Interface mutations in a nanobody directed at the bacterial lysine N-acyltransferase MbtK

The target is MbtK: MGRTVVFRDLQRDDFPLLARWLAEPQVARWWNHAYDEESLEKDFGAAVDGTDPTRLLLAHVDSLEGMPFGLLQHYRFDSYPEYGVELGPLLSVPAGALSIDYLIGESSCRGMGLGAEMIRAGVSDGWAGHPGSDDVIVPVAAGNHASRRALLRAGFREIAWGPLEPDNPIDPPEHVVHGIRRPGLSSRTPTSAASGSRPR

The starting nanobody, numbered sequentially like the target: EVQLVESGGGLVQAGGSLRLSCAASGFTFSDYRMGWYRQAPGKQRVVVASISRAGRGVYANSVKGRFTISRDNAKNTVYLQMNSLKPEDTAVYYCARIPRRPAWGEDSWGQGTQVTVSS

Predicted starting complex, target first:
């Protein structure tokens, strides 16, 4: 029997759990987000209230019973046009494109293929909520090999690379941009790449 | 409290230049991307340019090659050099601190500075 990822919306009662996850070294390494109550309210409260269009989802295995194992957010680039402008040197972002950010919060759930399953479920959830969207575009720091591998396993392709602002300032600016298209469409790949070699 | 104060707007003839400045306080300026946005009468506010923490600027297509964003982290200031101005550039220009991720924090905006480009 295959595992199924199911989502529920993040609520404020989940903030203590989110704080614990954000404090984990492997999560903090890439997310670099403050985890005190004030910071969580400031940065996530509007989406919890529905006044920001980003969806914040807690991932569970097979049912909503028990502990969630991870967080996934998805959003349209069109809702945050500065993102599209910042990606512009690397690729032309398709109209209606979505992006995702994700973490596996429970350390026992890492390295077990749940990342790829959560990404697949998140893409499906995003497209169900946005029928006009045909693309999901995800830039990842080039050195974050676990995330890059999870995206490839979820069916993404590497479509561009180049410098972007890293979430953690200790990282070099090099990123690999991943894309996936809604099944049944003609292949359409943004093709603008920054100068230089593909990162290893 | 985050404060962003724009200056340098005014009336200029087409083809002319202006330099906008934005003084920032109340946060660790060097930790954030910064942006310039504009809002023409009756239109939505749109992004003009953003600048990374390291000083890399990116631009909307309508201003690429004419505008240059820069920052001085020692002075907590971001700049927009606007050259070859066109009447279409007429707008209120806003400085903003850009959140790292969607849904992270409230946008923080200045009060804006008017730029008017006459023919």
């Amino acid at each position: 029997m295959g595992r199924t990822v199911v989502f529920r919306d993040l609520q404020r009662d989940d903030f203590p759990l989110l704080a614990r996850w954000l404090a984990e070294p492997q999560v903090a390494r890439w997310w670099n987000h403050a985890y005190d109550e004030e910071s969580l309210e400031k940065d996530f409260g509007a989406a919890v209230d529905g006044t920001d269009p980003t969806r914040l989802l807690l991932a569970h295995v097979d049912s909503l019973e028990g502990m969630p194992f991870g967080l996934l957010q998805h959003y349209r680039f069109d809702s945050y046009p500065e993102y599209g402008v910042e990606l512009g040197p690397l690729l032309s972002v398709p109209a209606g494109a979505l992006s995702i950010d994700y973490l596996i919060g429970e350390s026992s759930c890492r390295g077990m293929g749940l990342g790829a399953e959560m990404i697949r479920a998140g893409v499906s959830d995003g497209w169900a909520g946005h029928p006009g969207s045909d693309d999901v575009i995800v830039p990842v720091a080039a050195g974050n090999h676990a995330s890059r591998r999870a995206l490839l396993r979820a069916g993404f392709r590497e479509i561009a690379w180049g410098p972007l602002e890293p979430d953690n300032p200790i990282d070099p600016p090099e990123h690999v941009v991943h894309g996936i298209r809604r099944p049944g469409l003609s292949s359409r790949t943004p093709t603008s790449a920054a100068s230089g070699s593909r990162p290893r | 409290e985050v404060q962003l104060v724009e200056s340098g707007g005014g009336l200029v003839q087409a083809g002319g230049s202006l330099r906008l400045s934005c003084a920032a306080s109340g946060f660790t300026f060097s930790d954030y991307r910064m942006g310039w946005y504009r809002q023409a009468p009756g239109k939505q506010r749109v992004v003009v340019a953003s600048i990374s923490r390291a000083g890399r600027g990116v631009y909307a297509n309508s201003v690429k090659g004419r505008f240059t964003i820069s920052r001085d982290n020692a002075k907590n200031t971001v700049y927009l050099q606007m050259n070859s101005l066109k009447p279409e550039d007429t707008a209120v220009y806003y400085c903003a601190r850009i959140p790292r991720r969607p849904a992270w924090g409230e946008d923080s905006w200045g009060q804006g500075t008017q730029v008017t480009v006459s023919s």

All structures and effects described here come from computation, and none is measured experimentally.

1. The first mutant has glycine in place of Arg56, which grazes target Pro163 to Glu165, and alanine in place of Gly105, whose backbone hydrogen-bonds to target Lys42 and Asp43. The pair is predicted to render the binder less potent than its parent, the starting design. Gly56 has no lasting contact, and Ala105 loses the backbone bonds, suggesting that even a methyl group hinders this close approach.

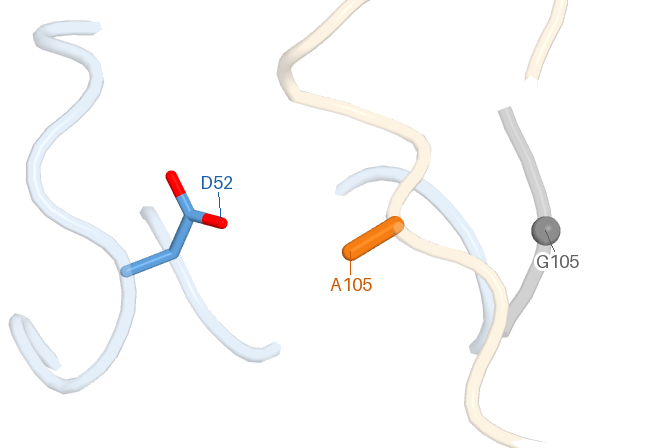
Alanine in place of Gly105 near target Asp52, with the parent overlaid on the new pose (old residue gray, new orange, target blue). The close-ups each come from a single predicted structure, whose polar contacts are dashed; the description keeps to bonds found in a majority of the models.

2. Alanine stands in place of Ser52, which brushes target Glu165, and tyrosine in place of Asp107, which has no stable partner. The modelled complex binds more tightly, and this mutant becomes the parent. Ala52 packs against target Glu165, while Tyr107 rests on and hydrogen-bonds to target Glu82. Removing a negative charge near this acidic surface may help, although neither mutation is tested alone.

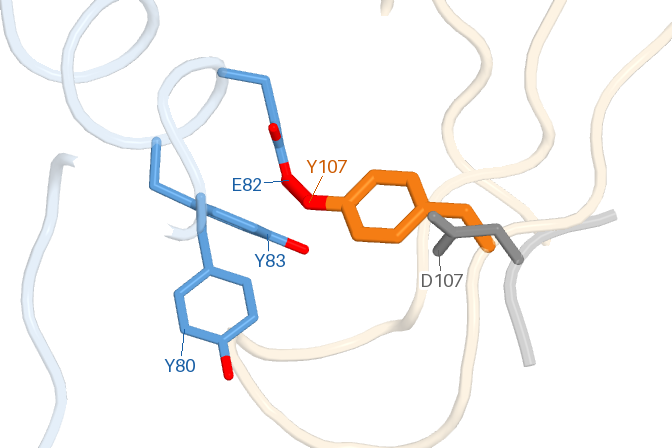
Tyrosine in place of Asp107, with target Tyr80, Glu82 and Tyr83.

3. Leucine in place of Ile98 and asparagine in place of Tyr107 alter two residues lying against target Glu82. Predicted binding strength is higher than for the parent, and both are kept. Leu98 makes no persistent contact in this model and Asn107 only skims that glutamate, so the contacts do not explain the gain.

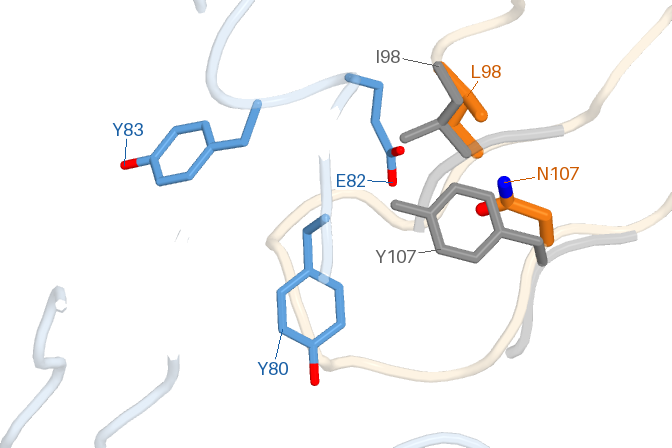
Leucine in place of Ile98 and asparagine in place of Tyr107, with target Tyr80, Glu82 and Tyr83.

4. Consider histidine in place of Ala52, which sits against target Glu165, and tyrosine in place of Arg56, which grazes target Pro163 to Glu165. Computed affinity is lowered, and the parent stays. His52 hydrogen-bonds to target Glu86 and meets target Leu164 and Glu165, but binder Val47 leaves target Pro81. The larger residue at 52 may shift the binder's seating.

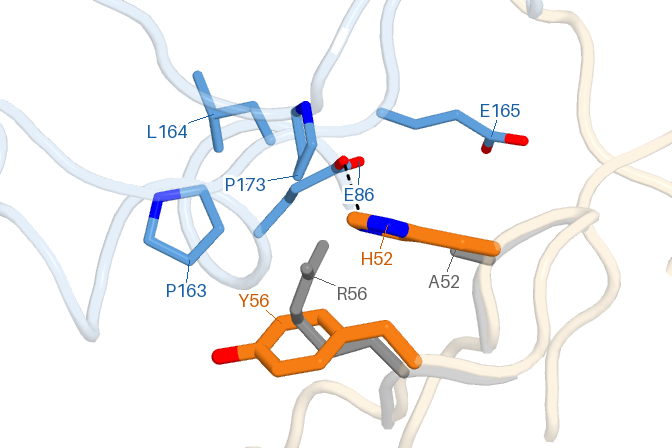
Histidine in place of Ala52 and tyrosine in place of Arg56, with target Glu86 and Pro163 to Glu165.

5. This mutant has arginine in place of Tyr32, which brushes target Lys42, and lysine in place of Arg53, which salt-bridges target Glu165 and hydrogen-bonds to it and the target Pro166 backbone. With both, the modelled binder appears to bind less tightly. Lys53 keeps the bridge without those hydrogen bonds, and Arg32 puts positive charge beside target Lys42. Either could be costly.

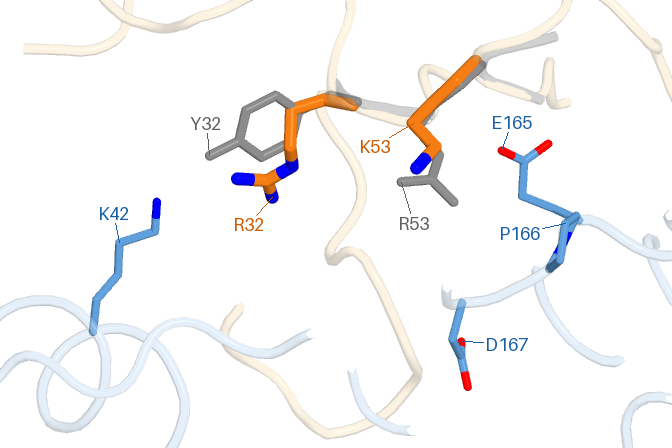
Arginine in place of Tyr32 and lysine in place of Arg53, with target Lys42, Glu165 and Pro166.

6. Lysine in place of Arg53, the partner of target Glu165 and Pro166, now accompanies arginine in place of Glu106, which skims target Ala46. These mutations are expected to render the binder less potent. Arg106 bonds to the target Thr51 backbone, but Lys53 lacks the salt bridge and the proline bond. Lysine's single amine may be unable to span both partners.

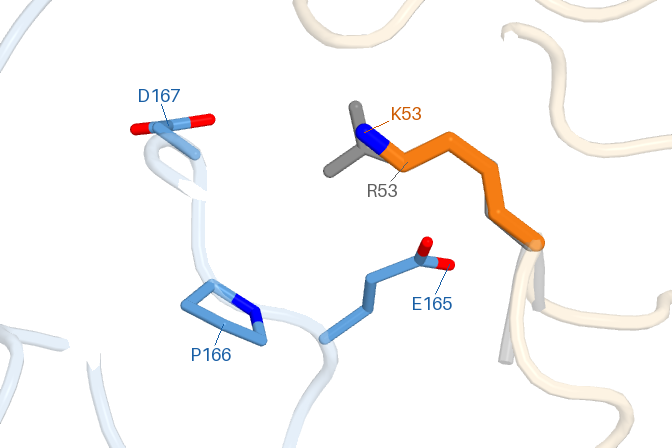
Lysine in place of Arg53, with target Glu165, Pro166 and Asp167.

7. Aspartate in place of Arg53 reverses the charge facing target Glu165, again with arginine in place of Glu106 near target Ala46. Computed binding strength seems far lower than for the parent. Arg106 again reaches target Thr51, while Asp53 sets acid against acid. Only position 53 differs from the previous mutant, so repulsion probably explains the steeper loss.

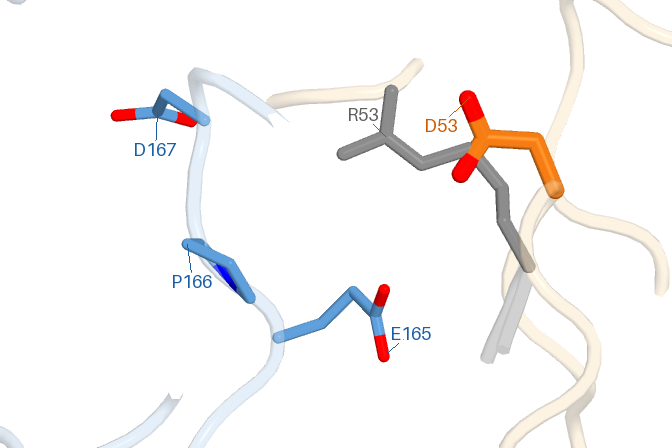
Aspartate in place of Arg53, with target Glu165, Pro166 and Asp167.

8. Arginine is put in place of Gly105, which shares a main-chain hydrogen bond with target Asp43. The predicted complex binds far less tightly than the parent's. Arg105 lies against target Tyr80 and salt-bridges target Glu82, but the main-chain bond is gone. The loop probably needs glycine's small size or flexibility here.

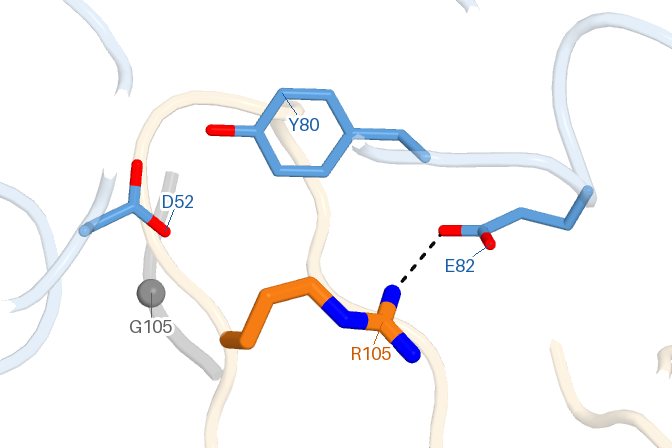
Arginine in place of Gly105, with target Asp52, Tyr80 and Glu82 and the parent overlaid on the new pose.

9. Consider phenylalanine in place of Val58, which covers target Val85, Glu86 and Pro89, and glycine in place of Ala103, which contacts target Thr54 and Tyr80. Predicted affinity is raised, and both pass into the parent. Phe58 covers the same helical patch, perhaps more fully, and the Gly103 backbone bonds to target Thr54. Binder Ala54 and Pro102 gain backbone bonds to target Glu165 and Gln73, respectively. Either mutation could be responsible.

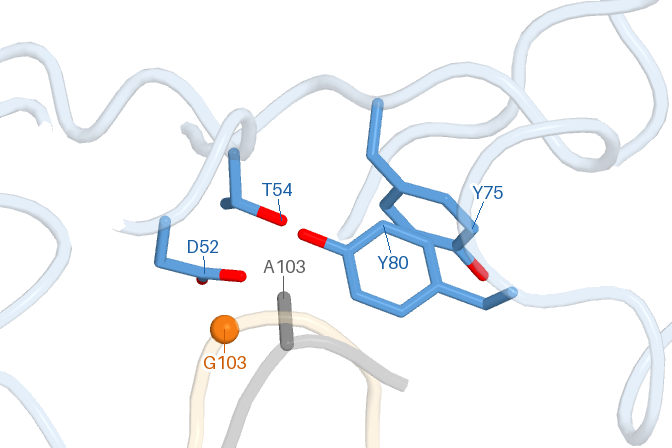
Glycine in place of Ala103, with target Asp52, Thr54, Tyr75 and Tyr80.

10. Threonine stands in place of Tyr59, which lightly touches target Val85. With this mutation, the modelled binder appears to bind about as tightly, and the parent is retained. Thr59 touches the same valine just as lightly, suggesting that this side chain contributes little.

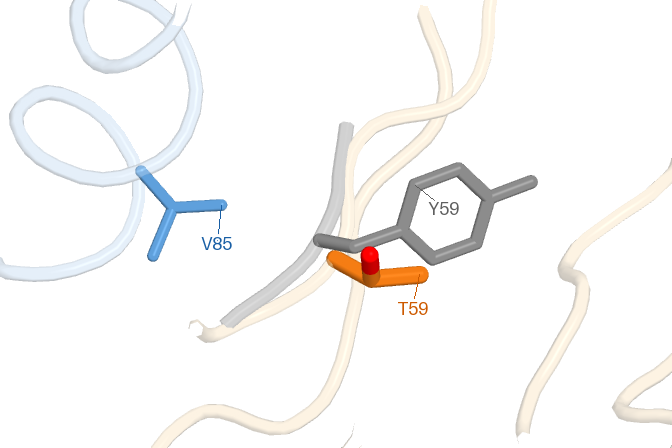
Threonine in place of Tyr59, with target Val85.

11. This mutant has serine in place of Arg53, which holds target Glu165 and Pro166, and lysine in place of Arg101, which salt-bridges target Asp101 and Asp167 and bonds to target Tyr83. The pair is predicted to render the binder less potent. Lys101 keeps both bridges but not the tyrosine bond. Ser53 hydrogen-bonds to the glutamate but gives up the salt bridge and proline bond, a plausible source of the loss.

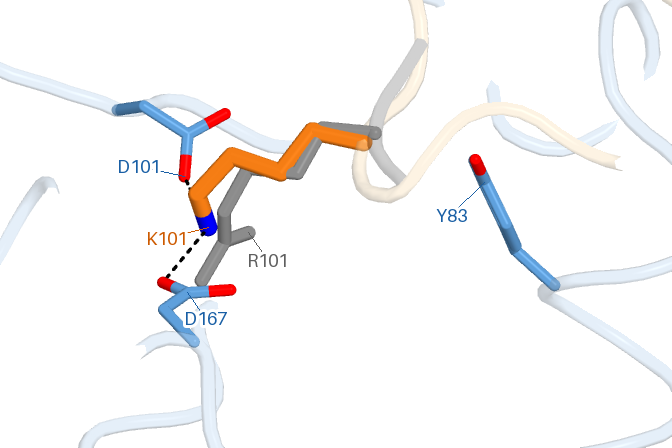
Lysine in place of Arg101, with target Tyr83, Asp101 and Asp167.

12. Phenylalanine in place of Arg56 and arginine in place of Gly105 alter residues bonded to the target backbone at Pro163 and Asp43, respectively. The computed complex binds far less tightly than the parent's. Phe56 finds no stable partner, and Arg105 merely grazes target Lys42, Asp43 and Ala46. Given mutant 8, the change at 105 could suffice to explain this.

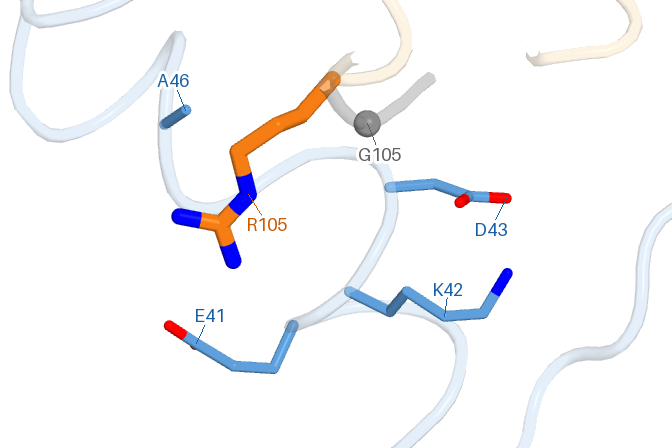
Arginine in place of Gly105, with target Lys42, Asp43 and Ala46.

13. Phenylalanine is put in place of Leu98, which in the current parent rests against target Glu82. Predicted binding strength seems higher, and the mutation is carried forward. Phe98 keeps that contact, and binder Ser50 gains packing with target Glu86. The broader ring may fit more snugly against this helix.

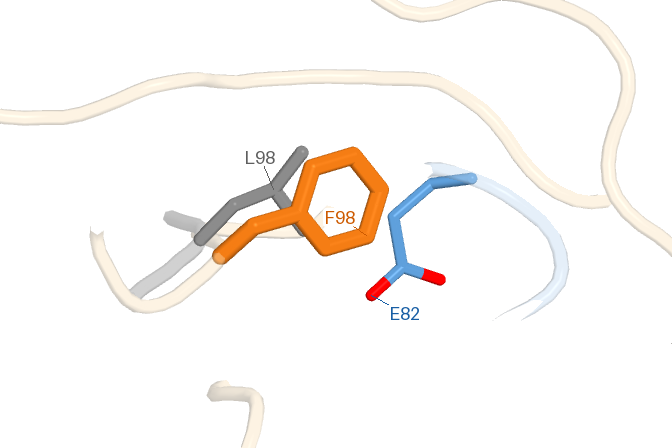
Phenylalanine in place of Leu98, with target Glu82.

14. Consider phenylalanine in place of Arg100 and glycine in place of Trp104. The arginine bonds to the target backbone at Trp31, Asn32 and Asp167, also salt-bridging the last, while the tryptophan nestles among target Trp31, His33, Asp43 and Phe44 and bonds to target Gln73. Expected affinity is lowered. Phe100 meets target His33 and Asp43, and Gly104 bonds to that aspartate's backbone, apparently too little to replace both networks.

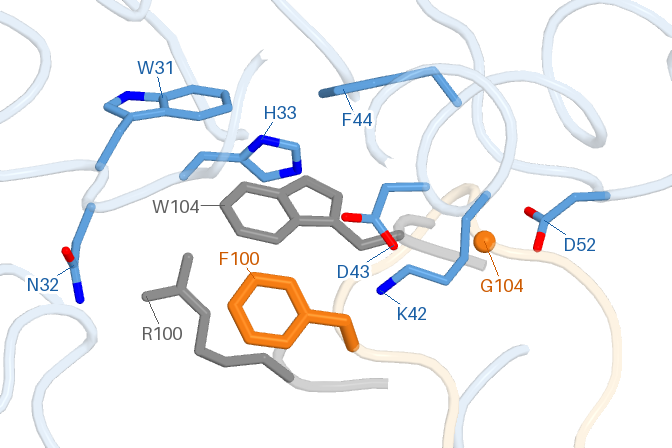
Phenylalanine in place of Arg100 and glycine in place of Trp104, with target Trp31, Asn32, His33, Asp43 and Phe44.

15. This mutant has phenylalanine in place of Arg101, which pairs with target Asp101 and Asp167, and leucine in place of Pro102, which sits among target Tyr75, Tyr80 and Tyr83. With both, the binder is predicted to bind far less tightly. It cannot be placed reliably, so new contacts are unknown. Lost charge pairing or loop rigidity may be the cause.

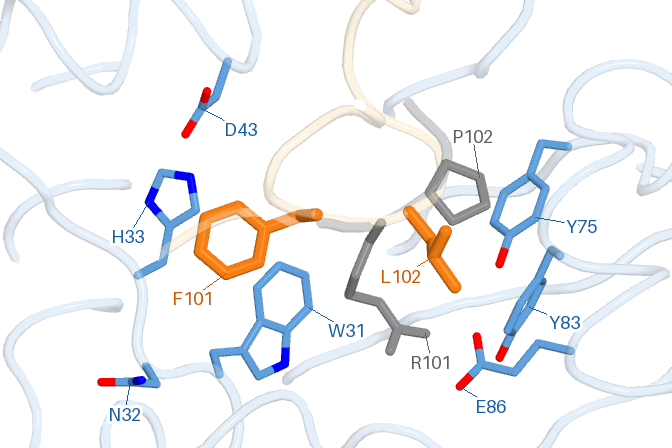
Phenylalanine in place of Arg101 and leucine in place of Pro102, with target Trp31, Tyr75 and Tyr83.

16. Glycine in place of Trp104, now alone, removes the ring lodged among target Trp31, His33, Asp43 and Phe44. This is expected to render the binder less potent. Gly104 makes only glancing contacts, and binder Arg100 loses its bonds to target Trp31 and Asn32, pairing with target Asp43. The tryptophan thus seems both to fill an aromatic site and to help position that arginine.

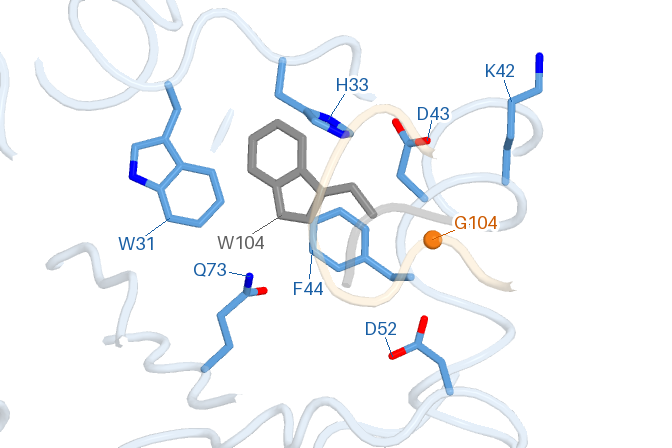
Glycine in place of Trp104, with target Trp31, His33, Asp43, Phe44 and Gln73.

17. Histidine in place of Arg53 alters the partner of target Glu165 and Pro166, and proline in place of Trp104 alters the residue beside target Trp31 and Phe44. Computed binding strength is far lower than for the parent. No dependable arrangement emerges, so contacts cannot be read. Two anchors are probably lost at once, and proline may also distort the loop.

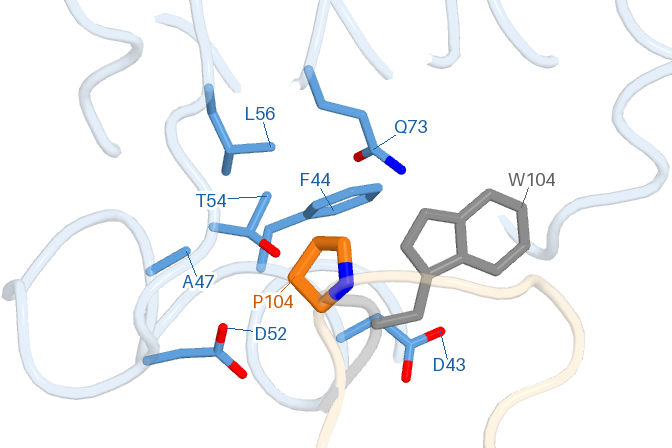
Proline in place of Trp104, with target Asp43, Phe44 and Gln73.

18. Leucine stands in place of Ala52, which lies against target Glu165, and proline in place of Asn107, which skims target Glu82. The modelled complex binds far less tightly than the parent's. Leu52 contacts target Glu86 and Glu165, while Pro107 has no lasting partner. These contacts do not explain the drop, though crowding at 52 or backbone strain at 107 might.

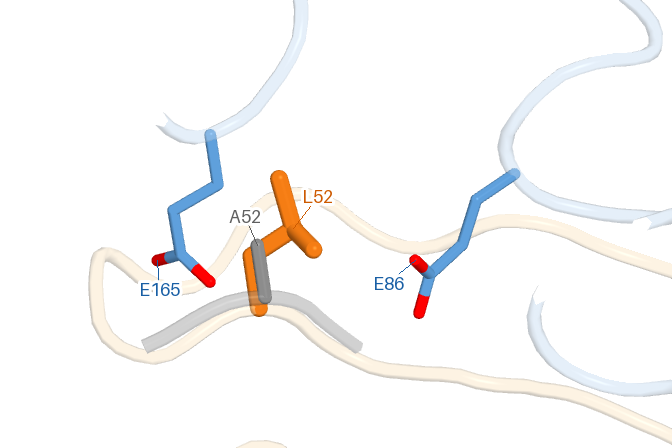
Leucine in place of Ala52, with target Glu86 and Glu165.

The best design is mutant 13, which differs from the start by Ala52, Phe58, Phe98, Gly103 and Asn107. It is predicted to bind far more tightly, through a confidently modelled interface.

Its sequence is: EVQLVESGGGLVQAGGSLRLSCAASGFTFSDYRMGWYRQAPGKQRVVVASIARAGRGFYANSVKGRFTISRDNAKNTVYLQMNSLKPEDTAVYYCARFPRRPGWGENSWGQGTQVTVSS

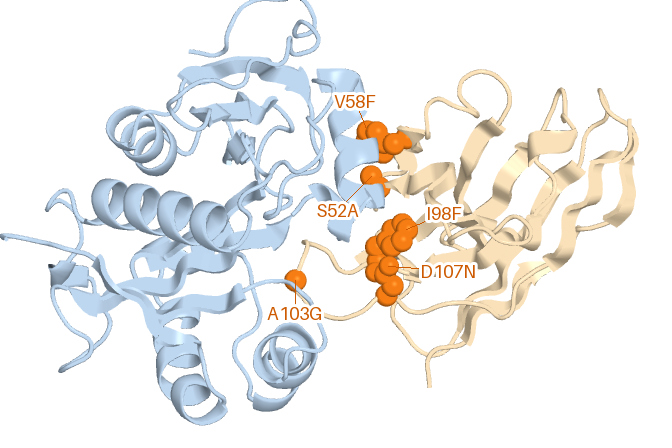
The whole final complex, with the target pale blue, the binder pale orange and side chains that differ from the start as orange spheres.

Against this largely acidic site, the predictions favor binder arginines at 33, 53, 100 and 101, which pair with target Glu86, Glu165, Asp167 and Asp101. In the binder's third variable loop, they favor proline at 102 among the target's tyrosines, tryptophan at 104 in the aromatic site, and glycine at 105 for close backbone contact. Phenylalanine suits binder position 98, against the target helix. Binder Phe58, Gly103, a small Ala52 and a neutral Asn107 are also favored, although each is supported only by paired mutations.

The predictions argue against an acid at binder position 53, a side chain at 105 and loss of the ring at 104, and less certainly against bulk at 52 or proline at 104 or 107. Extra positive charge is not enough by itself, and appears useful only where it reaches a partner without disturbing the backbone's fit.